# Nanobody design against a bacterial VOC domain-containing protein

## The starting design and its pose

The starting design is a 118-residue nanobody modelled against a bacterial VOC domain-containing protein. All structures and outcomes here come from computation, and none has been confirmed by experiment.

Target sequence: MAIVLDHTVLPARDHEGSARFFAEVMGLRYEGPDRHFAPVRVNSALTLDFIRSEQPIEGHHLAFRVDDAEFAGILRRLQAKSIPYGDDPRTPDNLKTSHPLAAQGLYFVDPNGHLFEVMTNP

Starting nanobody: EVQLQASGGGLVQPGGSLRLSCAASGIIVSEYNMSWYRQAPGKQREVVATINIVGIADYQDSVEGRFTISRDMAKNTVYLQMNSLKPEDTAVYFCNARDLVRGDVNYWGQGTQVTVSS

Structure prediction before any mutation:
């Protein structure tokens, strides 16, 4: 049995709104709050728990490996919602999808300033 | 070498205004999450305002509607416009740049003192 990351906590000014935003972009489901958390199940192992913060958020950087179909769906949803994305973590609004370590990749920023990275296999 | 030079502090009466400036060199302000922090005597340093790499600003609830963070890309400078100042706003204000690529790289400027008293 290997060590598996079971969950992690992300601060958000509007934790339920952030959970809906993330789930919608990533093609996941948000099914409502669990006490103080707004959880989004990412896969069979990982849950992201958004928690309300009353302070401005220090952004976090999370990267996700996805297959080609998932990448295409994520890109389509970002475009449909006019959410900026880009291929450089410092310019995640340049609307490009290259990546130095993957066949395709992109970055986008959520309303809290979290930097999400999505990349396919090399 | 990265430098963040904060200026614009001073003594003002309650209800007054000040504009803080953070001139950056060695980085481009649009590529970092830029923040203003403040620290009052005997208190922990707290974040006051943030402007992220896509230009979205966020504020501590106690300053929302009174403070405005902005960037001037031509001058590579971040501003904090502080209106309707209260004695509770008295603190040393610090400029911060955070690199989201690694998440653990932070640059801090020297503080500038803001004092609000009658």
């Amino acid at each position: 049995m290997a060590i598996v990351l079971d969950h992690t906590v992300l601060p958000a000014r509007d934790h339920e709104g952030s959970a809906r935003f993330f789930a919608e972009v990533m093609g996941l489901r948000y099914e409502g709050p669990d006490r103080h958390f707004a959880p989004v199940r990412v896969n069979s192992a990982l849950t992201l728990d958004f928690i309300r913060s009353e302070q401005p958020i220090e952004g976090h950087h999370l990267a996700f490996r996805v297959d080609d179909a998932e990448f295409a769906g994520i890109l389509r949803r970002l475009q449909a919602k006019s959410i900026p994305y880009g291929d450089d973590p410092r310019t995640p609004d340049n609307l490009k999808t290259s990546h130095p370590l993957a066949a395709q990749g992109l970055y986008f920023v959520d309303p809290n300033g979290h930097l999400f990275e999505v990349m396919t296999n090399p | 070498e990265v430098q963040l030079q904060a200026s614009g502090g001073g003594l003002v009466q309650p209800g007054g205004s000040l504009r803080l400036s953070c001139a950056a060199s060695g980085i481009i302000v649009s590529e970092y999450n830029m923040s203003w922090y403040r620290q009052a005597p005997g208190k922990q340093r707290e974040v006051v305002a943030t402007i992220n790499i896509v230009g979205i600003a966020d504020y501590q609830d106690s300053v929302e509607g009174r403070f405005t963070i902005s960037r001037d890309m031509a001058k590579n400078t971040v501003y904090l416009q502080m209106n309707s100042l209260k004695p509770e706003d008295t603190a040393v204000y610090f400029c911060n740049a955070r690199d989201l690529v690694r998440g653990d790289v932070n640059y801090w400027g020297q503080g500038t003192q803001v004092t609000v008293s009658s």

Residues are numbered sequentially along each chain, without an antibody numbering scheme. Mutations always refer to the binder.

In CDR2, I53 and V54 rest on target V109, while D58 and framework D61 form salt bridges with target R13. Framework Y37, V47 and Q60 meet the target loop running from Q55 to G59, as does R98 of CDR3. Further along CDR3, D99 pairs with target R90, L100 lies against target G59 and L115, and V101 covers target P89 and R90.

## The CDR2 tip, by target P92 and V109

On the matter of I53→L, predicted binding improves greatly. Leucine touches target P92 and V109 just as isoleucine does, and the neighbouring V54 now reaches target D93. Moving the side-chain branch away from the backbone may let the loop settle better on this nonpolar patch, though the contacts hardly account for so large a gain. This variant becomes the current lead.

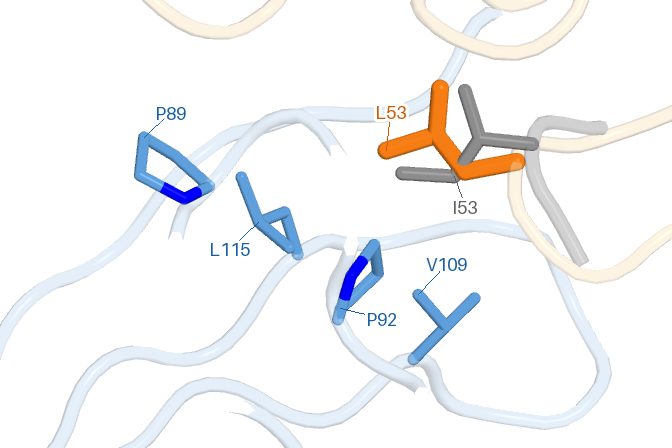
I53→L near target P89, P92, V109 and L115, with the old side chain gray, the new one orange and target residues blue. Throughout, dashed lines are the polar contacts of just the one model drawn; the text counts only contacts that most of the models share.

V54→R + D104→G yields a binder predicted to grip the target more firmly than the current lead. R54 keeps valine's packing on target V109 and adds a hydrogen bond to its backbone, but gives up target D93. Binder N52 gains a hydrogen bond to the backbone of target P111, while L53 leaves target P92. Position 104, in CDR3, has no lasting target contact with either residue. Both mutations are carried forward, their separate contributions unknown.

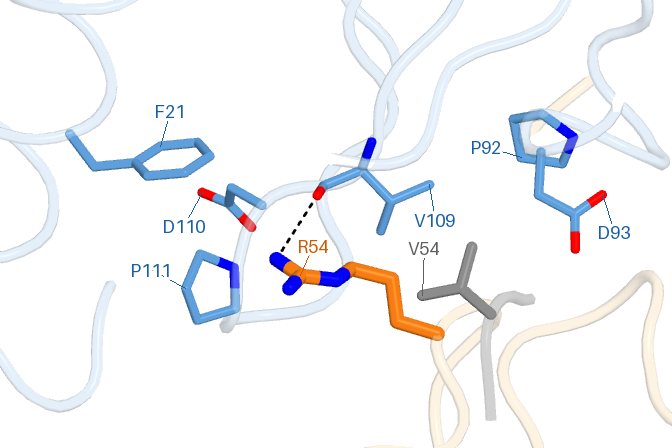
V54→R with target P92, D93, V109, D110 and P111.

## Along the target's E58–G59 loop

Under the N33→Y + L100→T variant, the modelled interaction is strongly disfavoured, and no reliable pose emerges. In the lead, N33 of CDR1 hydrogen-bonds to the backbone of target E58 and G113, and L100 packs against target G59, H60 and L115. Tyrosine may crowd the first site, or the short, polar threonine may underfill the second.

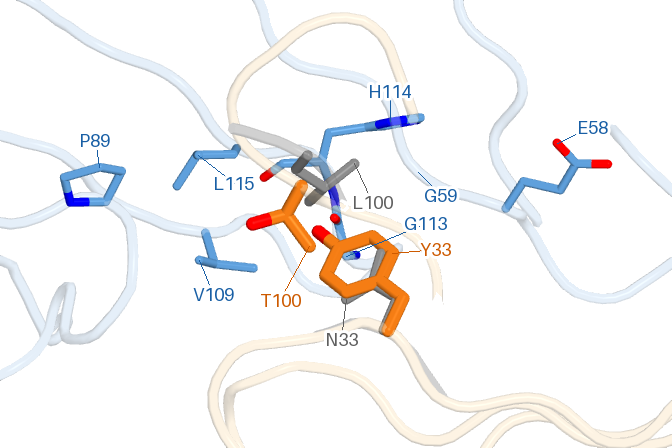
N33→Y + L100→T, laid onto the earlier design's pose, with target E58, G59, G113 and L115.

The complex bearing D58→N + R98→K is predicted to be far looser than the lead's, with no dependable placement of the binder. Asparagine lacks the charge that pairs D58 with target R13. Lysine stays positive, but probably cannot reproduce the network of R98, whose broad guanidinium group suits a salt bridge to target E58 and hydrogen bonds to target H60 and the loop backbone. Either change could be responsible.

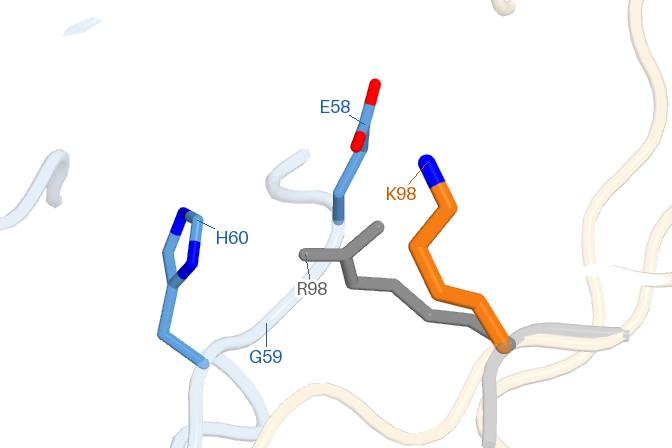
R98→K, laid onto the earlier design's pose, with target E58, G59 and H60.

## Around target V109 and the flanking loops

With R54→V + R102→Y, the binder is expected to grip about as well as the lead, which stays in place. Valine again packs on target D93 and V109, L53 returns to target P92, and N52 trades its hydrogen bond to target P111 for contact with target V109. Packing may thus compensate for lost hydrogen bonds, suggesting that arginine is not essential at 54. CDR3 position 102 only grazes target R90 in either form.

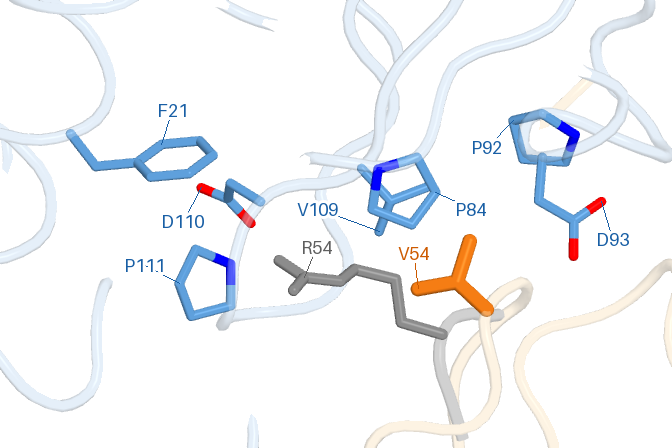
R54→V with target P92, D93, V109 and P111.

If R54→K + V101→I goes ahead, the current lead remains much the better predicted binder, and the variant finds no convincing pose. Lysine may fail to hold the backbone of target V109 as arginine does, or the extra carbon of isoleucine may crowd target P89 and R90, where V101 sits. Both changes are conservative, and the contacts do not explain the size of the drop.

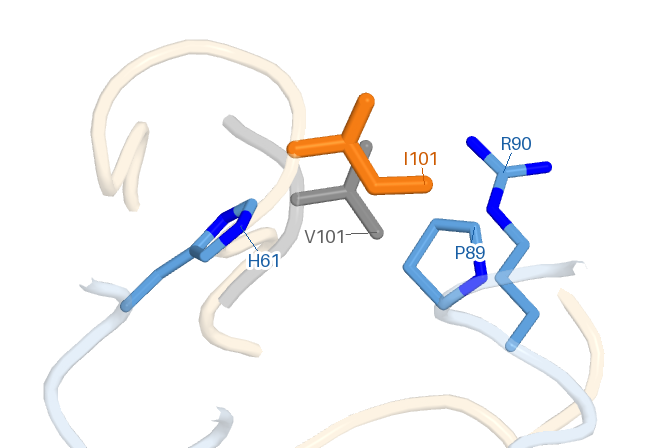
V101→I with target H61, P89 and R90.

For N33→E + R54→I, predicted binding improves. E33 packs on target E58 and hydrogen-bonds to the backbone of target G59, replacing asparagine's bonds to target E58 and G113. I54 keeps only the packing on target V109, and L53 regains target P92.

There are costs elsewhere: T50 leaves target P56, N52 and R98 lose hydrogen bonds to the backbone of target P111 and E58 respectively, and R102 approaches the like-charged target R90. Better nonpolar fit at the CDR2 tip or the new bond from E33 may outweigh them. Both mutations pass into the new lead.

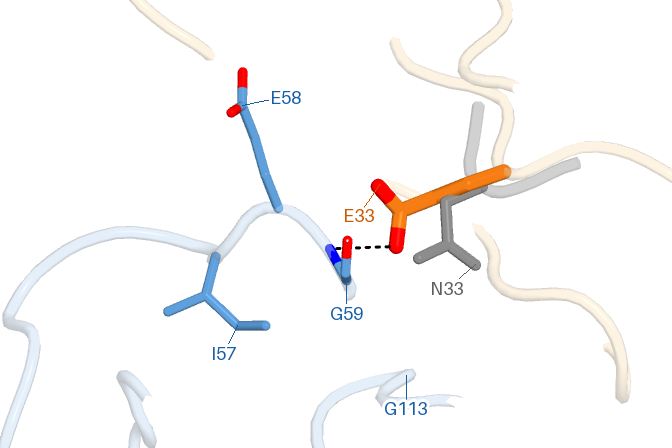
N33→E with target I57, E58, G59 and G113.

## The charged sites at target R13 and E58

D58→N + R98→H yields a binder predicted to hold the target far less firmly, without a trustworthy pose. Histidine is shorter than arginine and mostly neutral, so it is a poor candidate to keep the salt bridge with target E58 while reaching the backbone of target G59. The charge facing target R13 disappears at the same time.

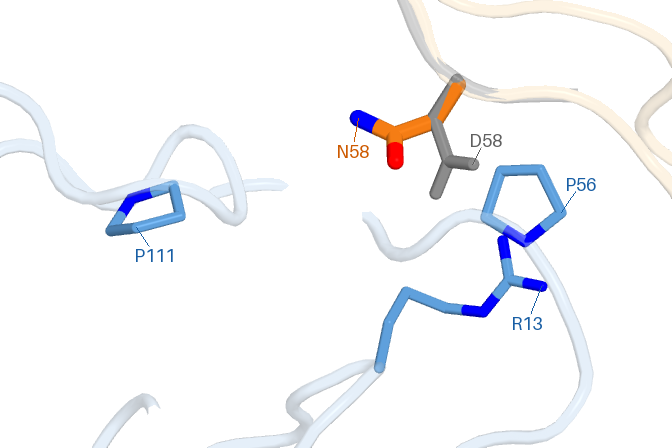
D58→N, laid onto the earlier design's pose, with target R13, P56 and P111.

Under Y32→F + E33→R, the predicted interaction is heavily disfavoured and the binder's position is uncertain. Y32 only skims target R90, so its hydroxyl has no evident role at the interface. Arginine at 33 might seem to suit target E58, but it could be too long for the site or repel the binder's own R98, which already pairs with that glutamate. A structural effect of F32 cannot be excluded.

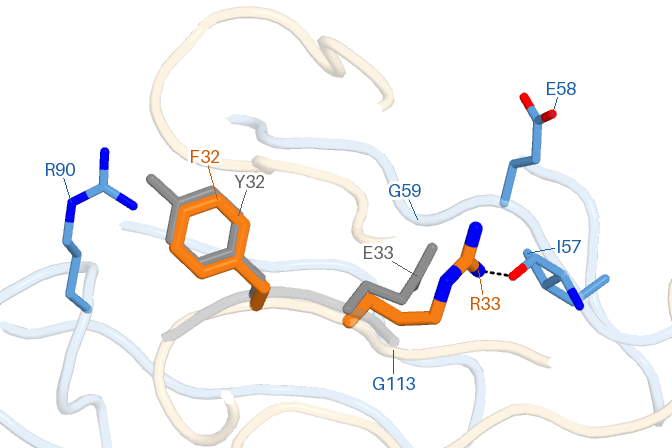
Y32→F + E33→R with target I57, E58, G59, R90 and G113.

The complex bearing D58→N alone is predicted to be looser than the lead's. Asparagine stays on target P56 and finds a hydrogen bond to the backbone of target P111, but loses both its packing and its salt bridge with target R13. The neutral bond apparently cannot replace the charge pair. This drop is smaller than that of D58→N + R98→H on the same lead, implying that R98→H does additional harm.

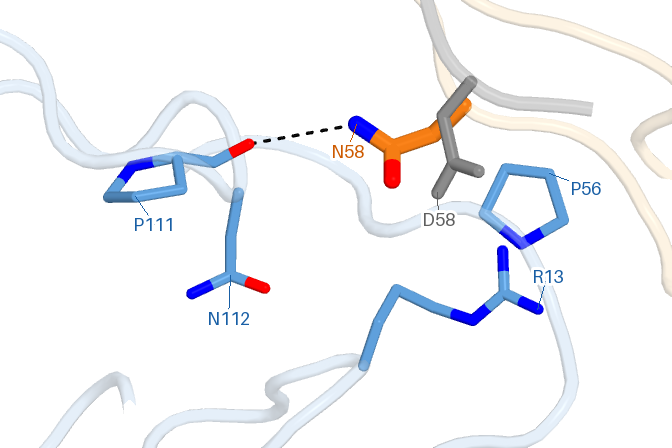
D58→N with target R13, P56, P111 and N112.

## The edge of CDR2, by target P56

With Y59→I, the binder is expected to grip about the same. Like tyrosine, isoleucine only brushes target R13 and P56, so the aromatic ring seems to contribute little.

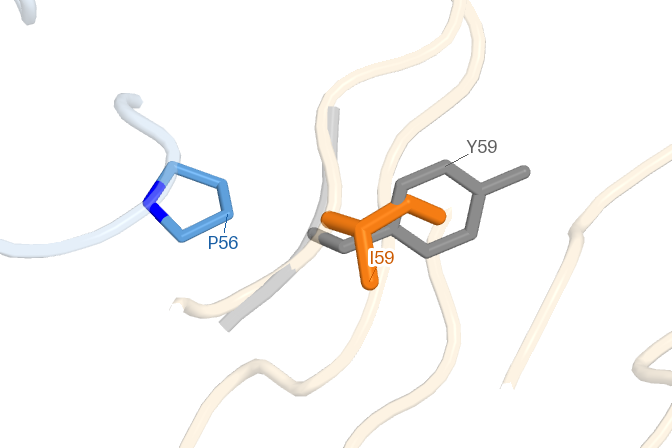
Y59→I beside target P56.

If Y59→E goes ahead, the lead is matched in predicted binding. Glutamate could in principle pair with target R13, but it remains on the fringe of that residue and of target P56.

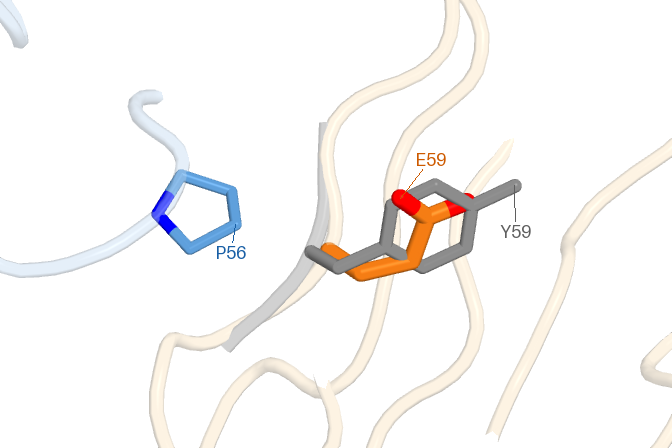
Y59→E beside target P56.

As for Y59→F, predicted binding is unaffected. Removing the hydroxyl leaves the same faint contact with target R13 and P56. The lead keeps Y59.

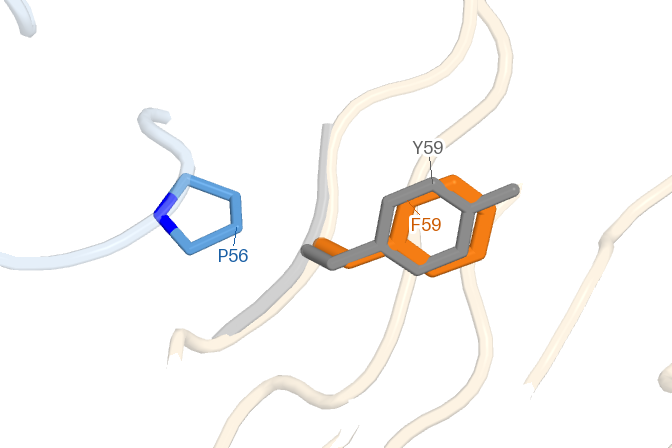
Y59→F beside target P56.

## The CDR3 and CDR1 surfaces

L100→N yields a binder predicted to grip less firmly than the lead. Asparagine still touches target G59 but loses target L115 and the backbone hydrogen bond to target H61, while N52 slips off target G113. Leucine's nonpolar bulk probably both covers target L115 and holds CDR3 in place for that bond, which also fits the poor result of the variant containing L100→T.

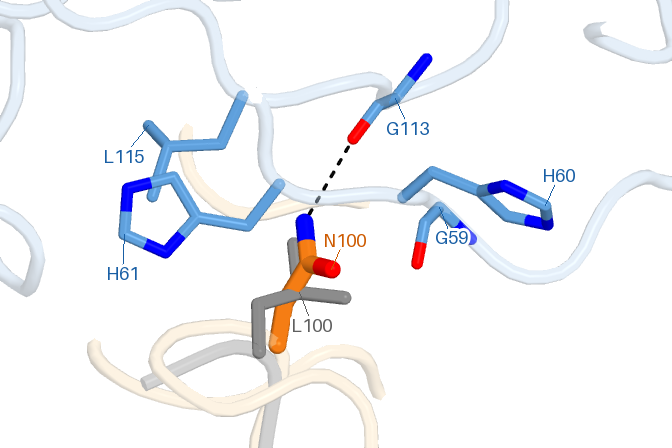
L100→N with target G59, H60, H61, G113 and L115.

Under E33→H + V101→A, the modelled interaction is essentially unchanged, and neither mutation is kept. H33 still packs on target E58 and now hydrogen-bonds to the backbone of target I57 and E58 instead of G59. A101 retains target P89 and R90, I54 gains target P84, and R98 recovers its bond to the backbone of target E58. This suggests that position 33 can do without a negative charge if it still engages the loop backbone.

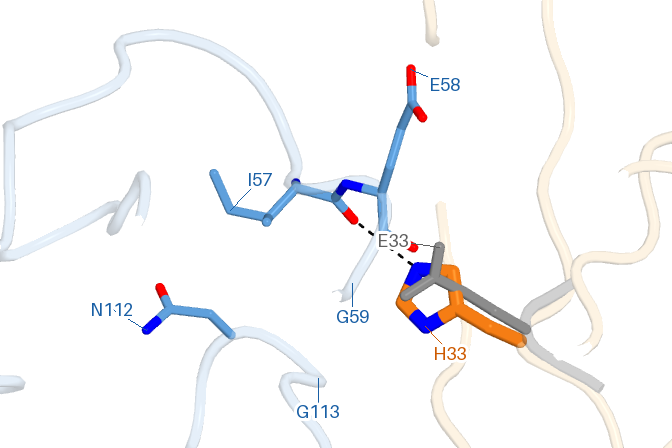
E33→H with target I57, E58, G59 and G113.

The complex bearing S30→F + Y59→K is predicted to be much looser, and no credible pose is found. Both original residues are peripheral, S30 near target R90 and Y59 near target R13 and P56, so their contacts offer little explanation. Phenylalanine might disturb CDR1, or lysine might repel target R13 in a way the neutral and acidic replacements would not.

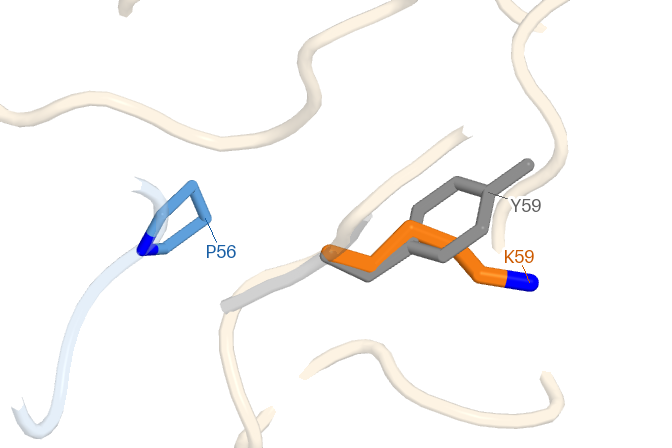
Y59→K, laid onto the earlier design's pose, beside target P56.

## The final design

The best design is the lead produced by N33→E + R54→I, which differs from the start by N33→E + I53→L + V54→I + D104→G. Its predicted binding is far better than the starting design's, with moderate confidence in the modelled interface.

Final nanobody: EVQLQASGGGLVQPGGSLRLSCAASGIIVSEYEMSWYRQAPGKQREVVATINLIGIADYQDSVEGRFTISRDMAKNTVYLQMNSLKPEDTAVYFCNARDLVRGGVNYWGQGTQVTVSS

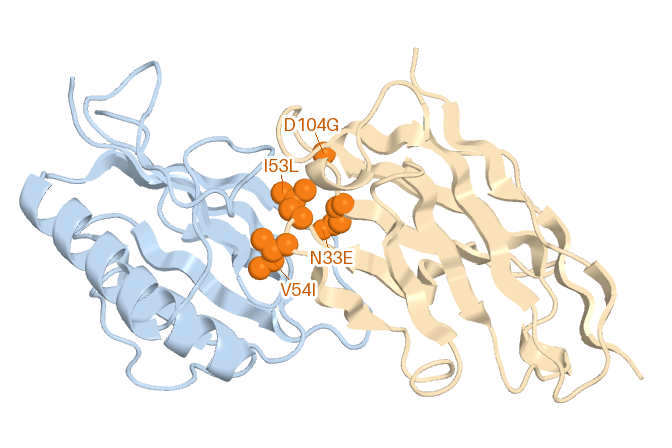
The final complex, with the target pale blue, the binder pale orange and the side chains that differ from the start as orange spheres.

## What this target wants from a binder

The predictions favour leucine at binder position 53, against target P92 and L115, and at 100, against target G59 and L115. They also favour an aspartate at 58 to pair with target R13 and an arginine at 98 to engage target E58 and the loop backbone. Binder Y37, D61 and D99 add polar contacts to target E58, R13 and R90 respectively, but are untested by mutation.

There is more latitude elsewhere. Position 54 needs to cover target V109, as isoleucine, valine and arginine all do. Position 33 suits a medium-sized polar residue that can bond to the target backbone around E58, and 101 accepts valine or alanine. Position 59 tolerates aromatic, aliphatic and acidic residues without gain.

The predictions argue most directly against neutralising D58 or putting a small polar residue at 100. Replacing R98, placing tyrosine or arginine at 33, and introducing F30, F32, K54, K59 or I101 also look risky, although that evidence comes only from paired mutations.